# Reading a nanobody interface with ribonuclease HI

The starting design is a 117-residue nanobody that lies across a helical stretch of ribonuclease HI from Enterobacterales and reaches over to a neighboring strand. All structures and outcomes here are computed predictions, with no binding measurements behind them.

Target sequence: MNRVTVYATGSCSTQTREGRSRVLIEQDGLKTVAQFTYQNTTAKRCVIQGLIDGVSQLQDACHVTLVTSTPLALEKARHGEGPNRDLIEALLGLLARKGCKHEFNFWEGRGQELNQLFSRFQR

Starting binder: QLQLVESGGGLVQAGGSLRLSCTASGSIYLMGWFRQGPGKEREFVAVIALFTGRAYYVDSVKGRFTISRDNAKNTLYLQMNSLKSEDTAVYYCAAQDLKILSGDWYWGKGTRVTVSS

This is the structural model for those sequences.
């Protein structure tokens, strides 16, 4: 099973409520960057949606490492709580449908480092 | 300790229907069905999310199989209609728990489904 790393960041304007995600997919040294937009959302939801949209790009079953700088409230979601449990369930359902095995890798406190990763692909 | 107990497998003619069930103990986040046909690797069939109720299917079973859950009985179902010989497999109930950061599945022992022509 091929190994893939999916990095995601997200942001959202509190004024317009327009959200964005940036996604970096790394496989065998090859890097692909994508960006997505959303409406009526939050920055944390954009991160999770970015993971969903990134995993959606995968063609084959992979072992996927999911990297973010923010905890996804997984503790709350696994107890049926939190505002993002719907997107967490959607992400896990998508991974299962694609036949992927996954793990989370949180770069807590390393948001600037993660953002620097994306700045190298400037678009 | 999570335990998954499947039932409902059996022999059925092509075109027929069968309903699998799985009773779970413990806290579960995502439940589903996988299958392993003769000489094949285990493949995804369907999954249902606990809190949203959203279901996901492999393309080969869409429109024929329906996954559902009875929250009161803590029981997962797979309704299989219009069965084909290629649906012959051992069907495994599966669950994911988010207590660890890995997406490992917990597996039942399986229930055999044989579709005869």
């Amino acid at each position: 099973m091929n190994r893939v790393t999916v990095y995601a960041t997200g942001s959202c304007s509190t004024q317009t409520r327009e959200g964005r995600s940036r996604v970096l997919i790394e496989q065998d040294g090859l890097k692909t960057v994508a960006q997505f937009t959303y409406q009526n959302t939050t920055a944390k939801r954009c991160v999770i949606q970015g993971l969903i949209d990134g995993v959606s790009q995968l063609q084959d079953a992979c072992h996927v490492t999911l990297v973010t700088s923010t905890p996804l409230a997984l503790e709350k979601a696994r107890h049926g709580e939190g505002p993002n449990r719907d997107l967490i369930e959607a992400l896990l359902g998508l991974l299962a449908r694609k036949g992927c095995k996954h793990e989370f890798n949180f770069w807590e406190g390393r948001g600037q480092e993660l953002n620097q990763l994306f700045s190298r692909f400037q678009r | 300790q999570l335990q998954l107990v499947e039932s409902g497998g059996g022999l059925v003619q092509a075109g027929g229907s069968l309903r699998l069930s799985c009773t779970a103990s413990g806290s579960i986040y995502l439940m589903g069905w996988f299958r392993q046909g003769p000489g094949k690797e285990r493949e995804f069939v369907a999954v249902i999310a606990l809190f949203t109720g959203r279901a996901y299917y492999v393309d080969s079973v869409k429109g024929r199989f329906t996954i559902s859950r009875d929250n009161a009985k803590n029981t997962l179902y797979l309704q299989m209609n219009s069965l084909k010989s290629e649906d012959t497999a051992v069907y495994y109930c599966a669950a994911q728990d988010l207590k660890i950061l890995s997406g490992d599945w917990y597996w039942g022992k399986g229930t055999r489904v044989t579709v005869s022509s």

Numbering runs sequentially along each chain, not by an antibody scheme. Binder Tyr29, Leu30 and Leu98 gather around target Leu92, while binder Ala49, Phe51 and Thr52 meet target Glu89. Binder Phe44, Tyr56 and Trp105 cover the target's Gly93, Ala96 and Arg97, and binder Leu101 and Gly103 pair with the strand's backbone.

Each step mutates the working design, meaning the best binder so far.

## 1. Gly103 to Leu

Binder Gly103 makes a backbone-to-backbone hydrogen bond with target His102. What happens when it becomes Leu?

The calculation strongly disfavors the mutation and finds no reliable binding pose. A side chain here may crowd the target's strand, or the loop may need glycine's flexibility.

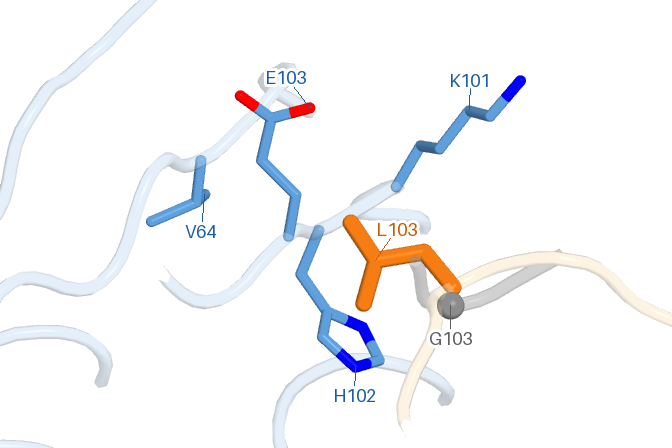
Gly103 to Leu, laid onto the earlier pose near target Val64, Lys101, His102 and Glu103, with the old residue gray, the new orange and the target blue. In every panel, a dashed line is a polar contact in that particular model; some don't hold up in repeat predictions, and the text doesn't count them.

## 2. Leu30 to Arg

Binder Leu30 rests against target Leu92. How does Arg fare in its place?

It is heavily disfavored, and the complex cannot be modelled with confidence. Placing a charge against a hydrophobic side chain is the likely cost.

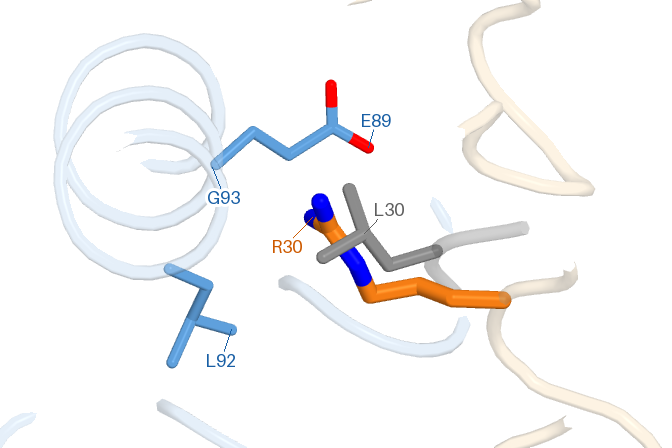
Leu30 to Arg beside target Glu89, Leu92 and Gly93.

## 3. Tyr29 to Ile, Ala49 to Arg, Lys99 to Met

Binder Tyr29 contacts target Ala77, Arg78, Ile88, Glu89 and Leu92 and hydrogen-bonds to the backbone of Arg85 and Glu89. Binder Ala49 meets target Glu89, and Lys99 grazes target Arg78. What follows from replacing all three?

The combination is strongly disfavored, leaving the pose uncertain. Ile lacks tyrosine's reach and hydroxyl, and Arg may not fit alanine's space, but the effects cannot be separated.

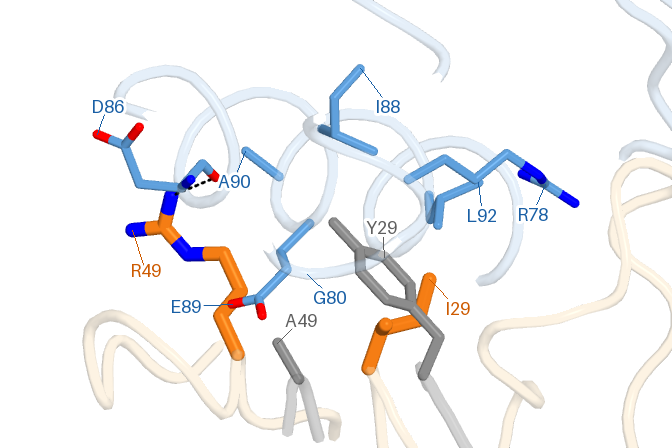
Tyr29 to Ile and Ala49 to Arg near target Arg78, Ile88, Glu89 and Leu92.

## 4. Tyr29 to Phe, Leu30 to Gly, Asp104 to Glu

Binder Tyr29 bonds to the target backbone, Leu30 touches target Leu92, and Asp104 forms a salt bridge with target Lys101. How does this set compare?

It is disfavored by a wide margin, and no dependable pose emerges. Phe drops a hydroxyl, Gly removes a hydrophobic side chain and Glu lengthens an acidic one. Any of these could contribute.

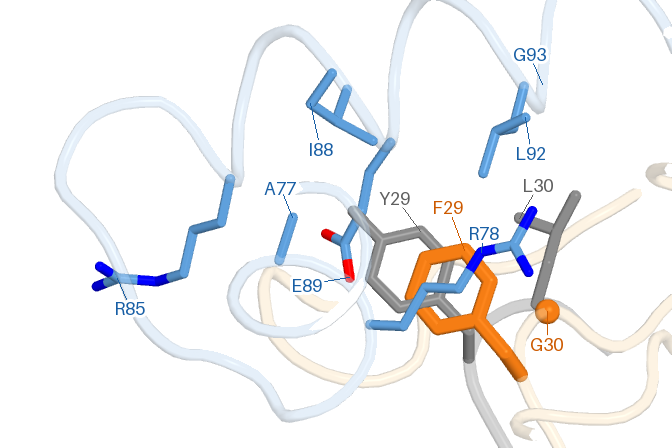
Tyr29 to Phe and Leu30 to Gly near target Arg85, Ile88, Glu89 and Leu92.

## 5. Phe51 to Thr

Binder Phe51 lies against target His79, Gly80 and Glu89, bonding to the last through its own backbone. What does a small polar residue do here?

The calculation disfavors it. Thr51 keeps the backbone bond, adds hydrogen bonds to target Arg85 and Glu89, and touches Asp86. However, it leaves target His79 and Gly80, and binder Tyr29 loses its packing against target Ala77, Arg78 and Ile88. The new polar contacts probably do not repay the lost packing.

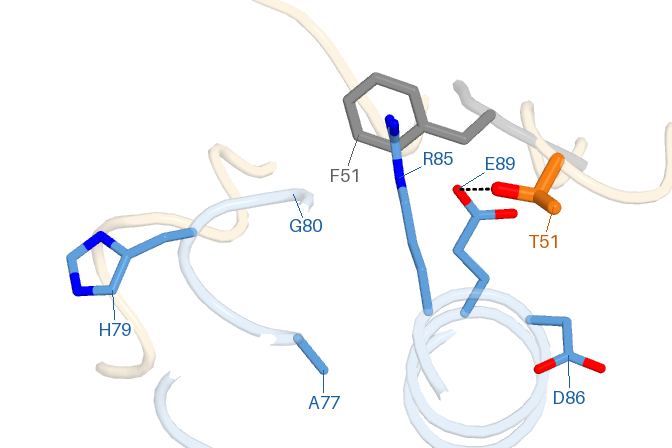
Phe51 to Thr among target His79, Gly80, Arg85, Asp86 and Glu89.

## 6. Phe51 to Tyr

What if the same binder ring, beside target His79, Gly80 and Glu89, acquires a hydroxyl?

Tyr is favored by the calculation and enters the working design. It now lies against target Gly80 and Arg85 and retains the backbone bond to Glu89. An aromatic ring with a polar tip plausibly suits this charged neighborhood.

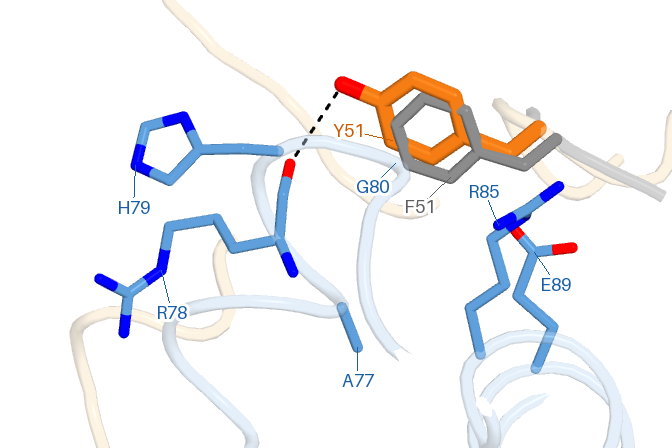
Phe51 to Tyr among target His79, Gly80, Arg85 and Glu89.

## 7. Leu50 to Ser

Binder Leu50 has only glancing contact with target Glu89. Does Ser change the picture?

The calculation is essentially indifferent, so Leu stays. Ser50 hydrogen-bonds to target Glu89, but through its backbone, which suggests that the side chain matters little.

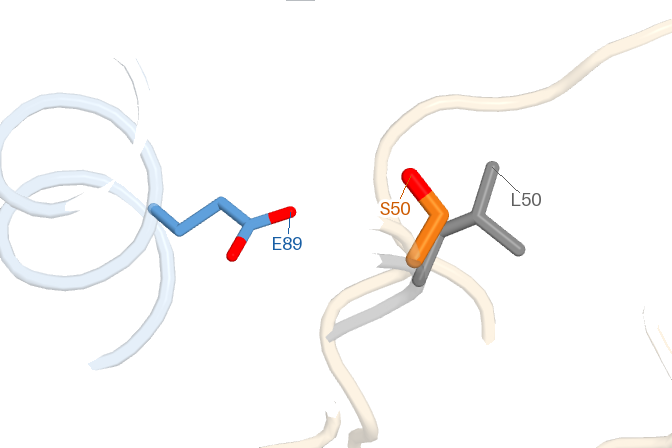
Leu50 to Ser beside target Glu89.

## 8. Tyr29 to Leu, Tyr51 to Arg, Tyr56 to Lys

Binder Tyr29 sits by target Ile88 and Leu92, Tyr51 by target Gly80 and Arg85, and Tyr56 by target Gly93 and Arg97. What comes of exchanging these tyrosines?

The variant is strongly disfavored and cannot be placed reliably. Lost ring packing and new positive charges near target arginines are both plausible causes, though neither is isolated.

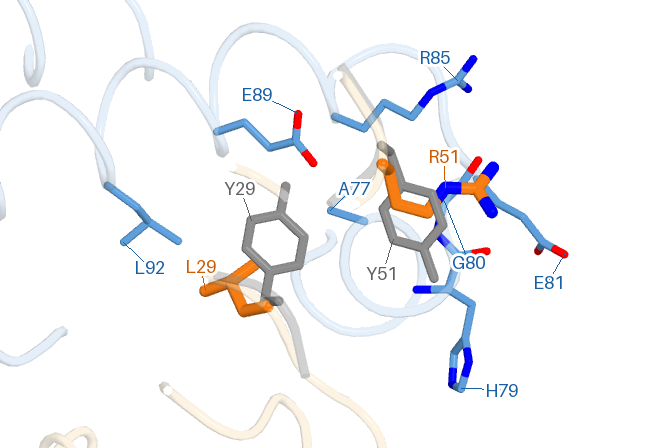
Tyr29 to Leu and Tyr51 to Arg, laid onto the earlier pose near target Gly80, Arg85, Glu89 and Leu92.

## 9. Tyr51 to Leu, Thr52 to His, Leu98 to Trp

Binder Tyr51 meets target Gly80 and Arg85. Its neighbor Thr52 touches target Asp86 and bonds to Glu89 through both side chain and backbone, while binder Leu98 contacts target Ala77, Arg78 and Leu92. How are the replacements received?

The calculation heavily disfavors them and offers no trustworthy pose. His may disturb the bonding to target Glu89, and Trp may be too bulky, but no single mutation can be blamed.

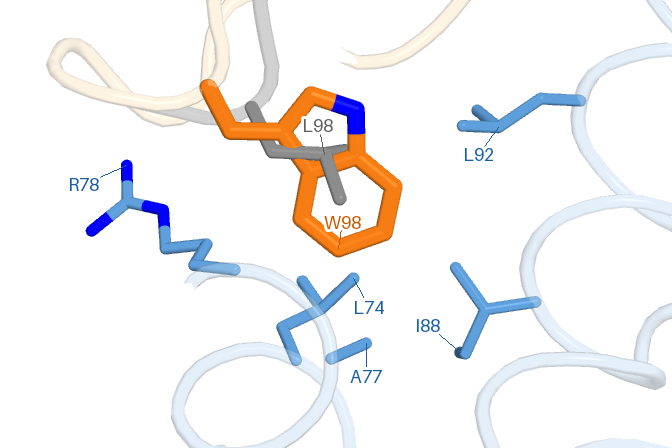
Leu98 to Trp near target Leu74, Ala77, Arg78, Ile88 and Leu92.

## 10. Tyr29 to Arg

Binder Tyr29 still spans target Ala77, Arg78, Ile88, Glu89 and Leu92, with a hydrogen bond to the Arg85 backbone. What does Arg do in this space?

Arg is favored and is carried forward. It bonds to the backbone of target Ala77 and lies along Ile88 and Glu89. Binder Leu98 shifts from target Arg78 and Leu92 to Gly80, binder Leu101 gains a backbone bond to target His102, and binder Asp97 loses a salt bridge with target Arg78. Arginine's long stem and broad polar tip may suit this partly hydrophobic, partly acidic patch.

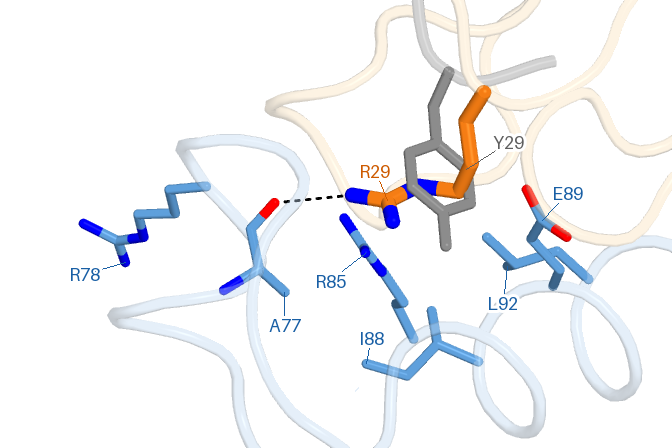
Tyr29 to Arg among target Ala77, Ile88, Glu89 and Leu92.

## 11. Arg29 to Lys

Binder Arg29 reaches the backbone of target Ala77 and contacts Ile88 and Glu89. How does another positive residue compare?

Lys is strongly disfavored. It trades those contacts for target Leu92, while binder Leu101 loses its bond to target His102 and picks up Phe106. Charge alone seems insufficient, so the reach and shape of arginine's guanidinium group probably matter.

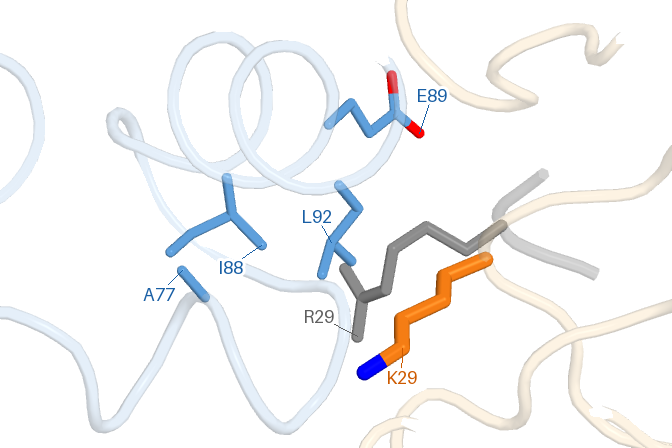
Arg29 to Lys among target Ala77, Ile88, Glu89 and Leu92.

## 12. Lys99 to Glu

Binder Lys99 only brushes target Arg78 and His79. What does reversing its charge do?

The reversal is disfavored by the calculation. Glu99 merely skims target Arg78, so direct contacts do not explain the result.

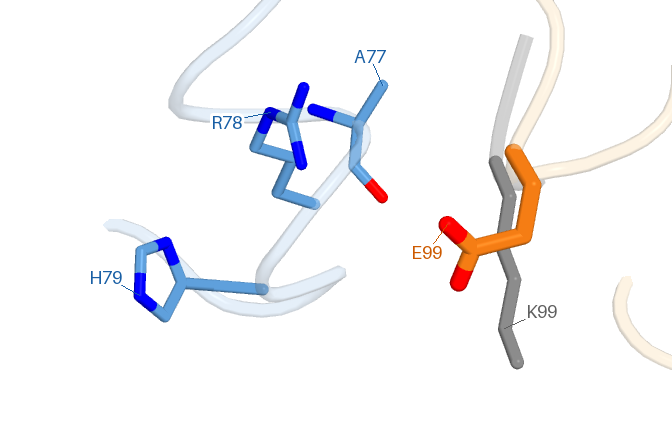
Lys99 to Glu near target Ala77, Arg78 and His79.

## 13. Lys99 to Arg

And if that lysine, at the fringe of target Arg78 and His79, becomes Arg?

It is neither favored nor disfavored, and Lys remains. Arg99 scarcely reaches target Arg78, consistent with a peripheral position that accepts either basic residue.

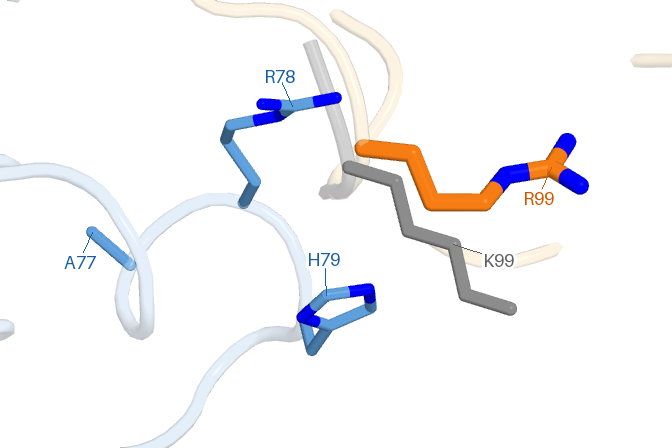
Lys99 to Arg near target Ala77, Arg78 and His79.

## 14. Leu50 to Trp, Leu98 to Arg, Lys99 to Arg

In the working design, Leu50 bonds through its backbone to target Glu89, Leu98 touches target Gly80, and Lys99 grazes target Arg78 and His79. What do these mutations do together?

The calculation favors the set, and all three are kept. Arg98 holds the contact with target Gly80 and adds a hydrogen bond to its backbone, while Trp50 and Arg99 repeat their predecessors' contacts. Elsewhere in the binder, Arg29 gains target Leu92, Leu30 gains target Gly93, and the Tyr57 backbone bonds to target Arg97. Arg98 is a plausible contributor, but it is never tested alone.

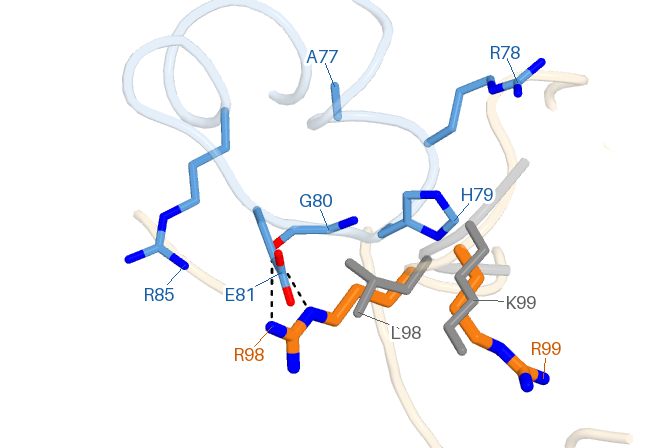
Leu98 to Arg and Lys99 to Arg near target Arg78, His79, Gly80 and Glu81.

## 15. Arg29 to Lys, Tyr51 to Trp, Arg99 to Gly

Binder Arg29 bonds to target Ala77 and touches Leu92. Binder Tyr51 bonds to target Arg85 and Glu89 and touches Asp86, while binder Arg99 brushes target Arg78 and His79. Where does this combination land?

It is heavily disfavored. Lys29 lacks the bond to target Ala77, Trp51 lacks the one to target Arg85, and binder Trp50 loses its backbone bond to target Glu89. Step 11 suggests that Lys29 could account for much of the loss, leaving the other mutations' effects unclear.

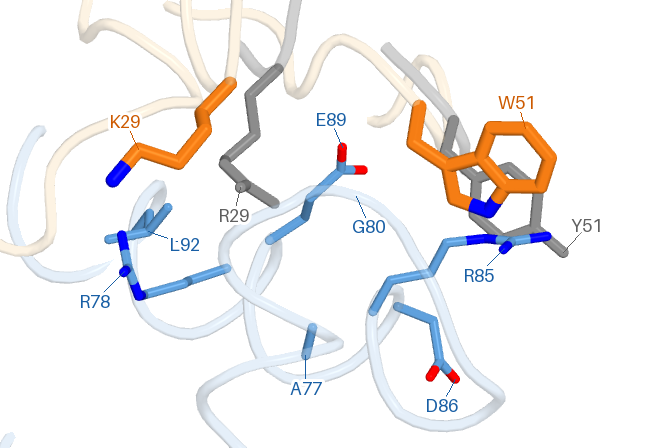
Tyr51 to Trp and Arg29 to Lys among target Ala77, Arg85, Glu89 and Leu92.

## 16. Tyr56 to Arg

Binder Tyr56 lies over target Gly93 and Arg97. How does Arg fare at this position?

The calculation strongly disfavors it, and the pose becomes uncertain. A flat ring probably fits the helix surface that glycine leaves open, whereas Arg brings like charge toward target Arg97.

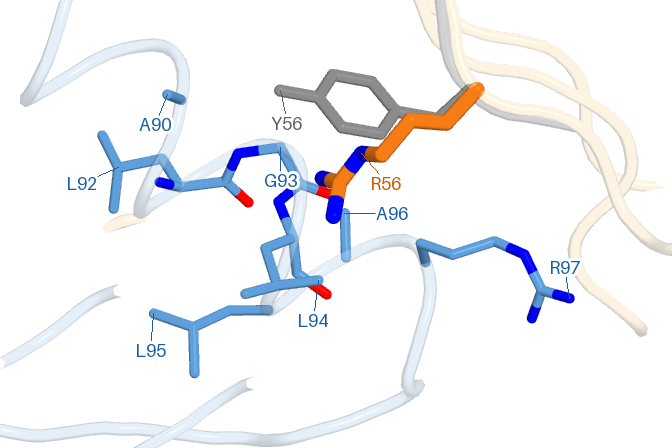
Tyr56 to Arg, laid onto the earlier pose near target Gly93, Ala96 and Arg97.

## 17. Arg29 to Tyr

Binder Arg29 bonds to the backbone of target Ala77 and rests on Leu92. What happens when the original Tyr returns to these altered surroundings?

The reversion is strongly disfavored. Yet Tyr29 also bonds to the target's Ala77 backbone and packs against Ala77, Ile88, Glu89 and Leu92, so the contacts do not explain the loss. Arginine's combination of shape and positive charge near target Glu89 is one possible advantage.

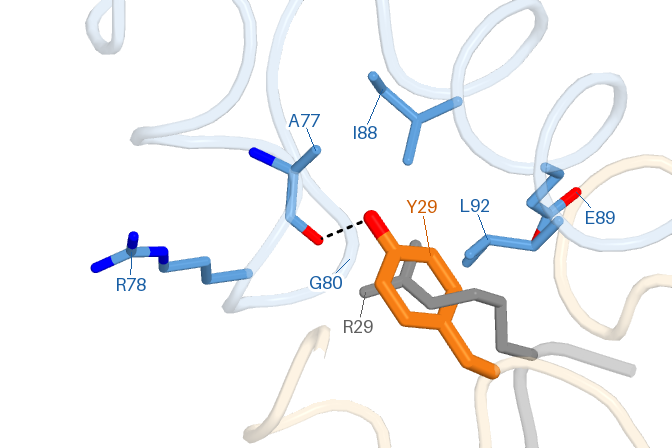
Arg29 to Tyr among target Ala77, Ile88, Glu89 and Leu92.

## The final design and what the target wants

The best design is that of step 14, strongly favored over the start by the calculation. It carries Tyr29 to Arg, Leu50 to Trp, Phe51 to Tyr, Leu98 to Arg and Lys99 to Arg, and its interface is confidently modelled.

Final binder: QLQLVESGGGLVQAGGSLRLSCTASGSIRLMGWFRQGPGKEREFVAVIAWYTGRAYYVDSVKGRFTISRDNAKNTLYLQMNSLKSEDTAVYYCAAQDRRILSGDWYWGKGTRVTVSS

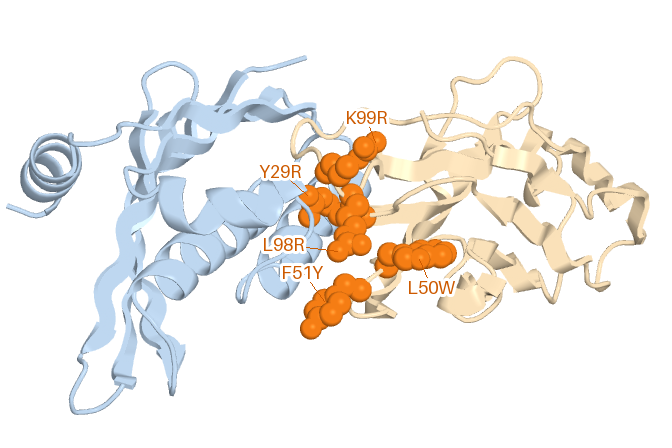
The whole final complex, with the target pale blue, the binder pale orange and side chains that differ from the start as orange spheres.

The predictions favor a binder that covers the target helix from Arg85 to Arg97, with packing around Leu92, Gly93 and Ala96 supplied by binder Leu30 and the aromatic Phe44, Tyr56 and Trp105. Target Glu89 is held by the backbone of binder residues 50 to 52 and by the Thr52 hydroxyl. At the edges, binder Asp59 pairs with target Arg97, and binder Leu101 bonds to the target strand.

Within the binder, the clearest predicted preferences are Arg at 29 and Tyr at 51. Arg98, which reaches the backbone of target Gly80, is supported only as part of a set. Position 50 appears tolerant, and position 99 accepts Lys or Arg.

The predictions argue against Lys or Tyr at binder position 29, Arg at 30 or 56, Thr at 51, Glu at 99, and Leu in place of Gly103. They favor side chains matched to the local shape and charge, which are not always those that touch the most target residues.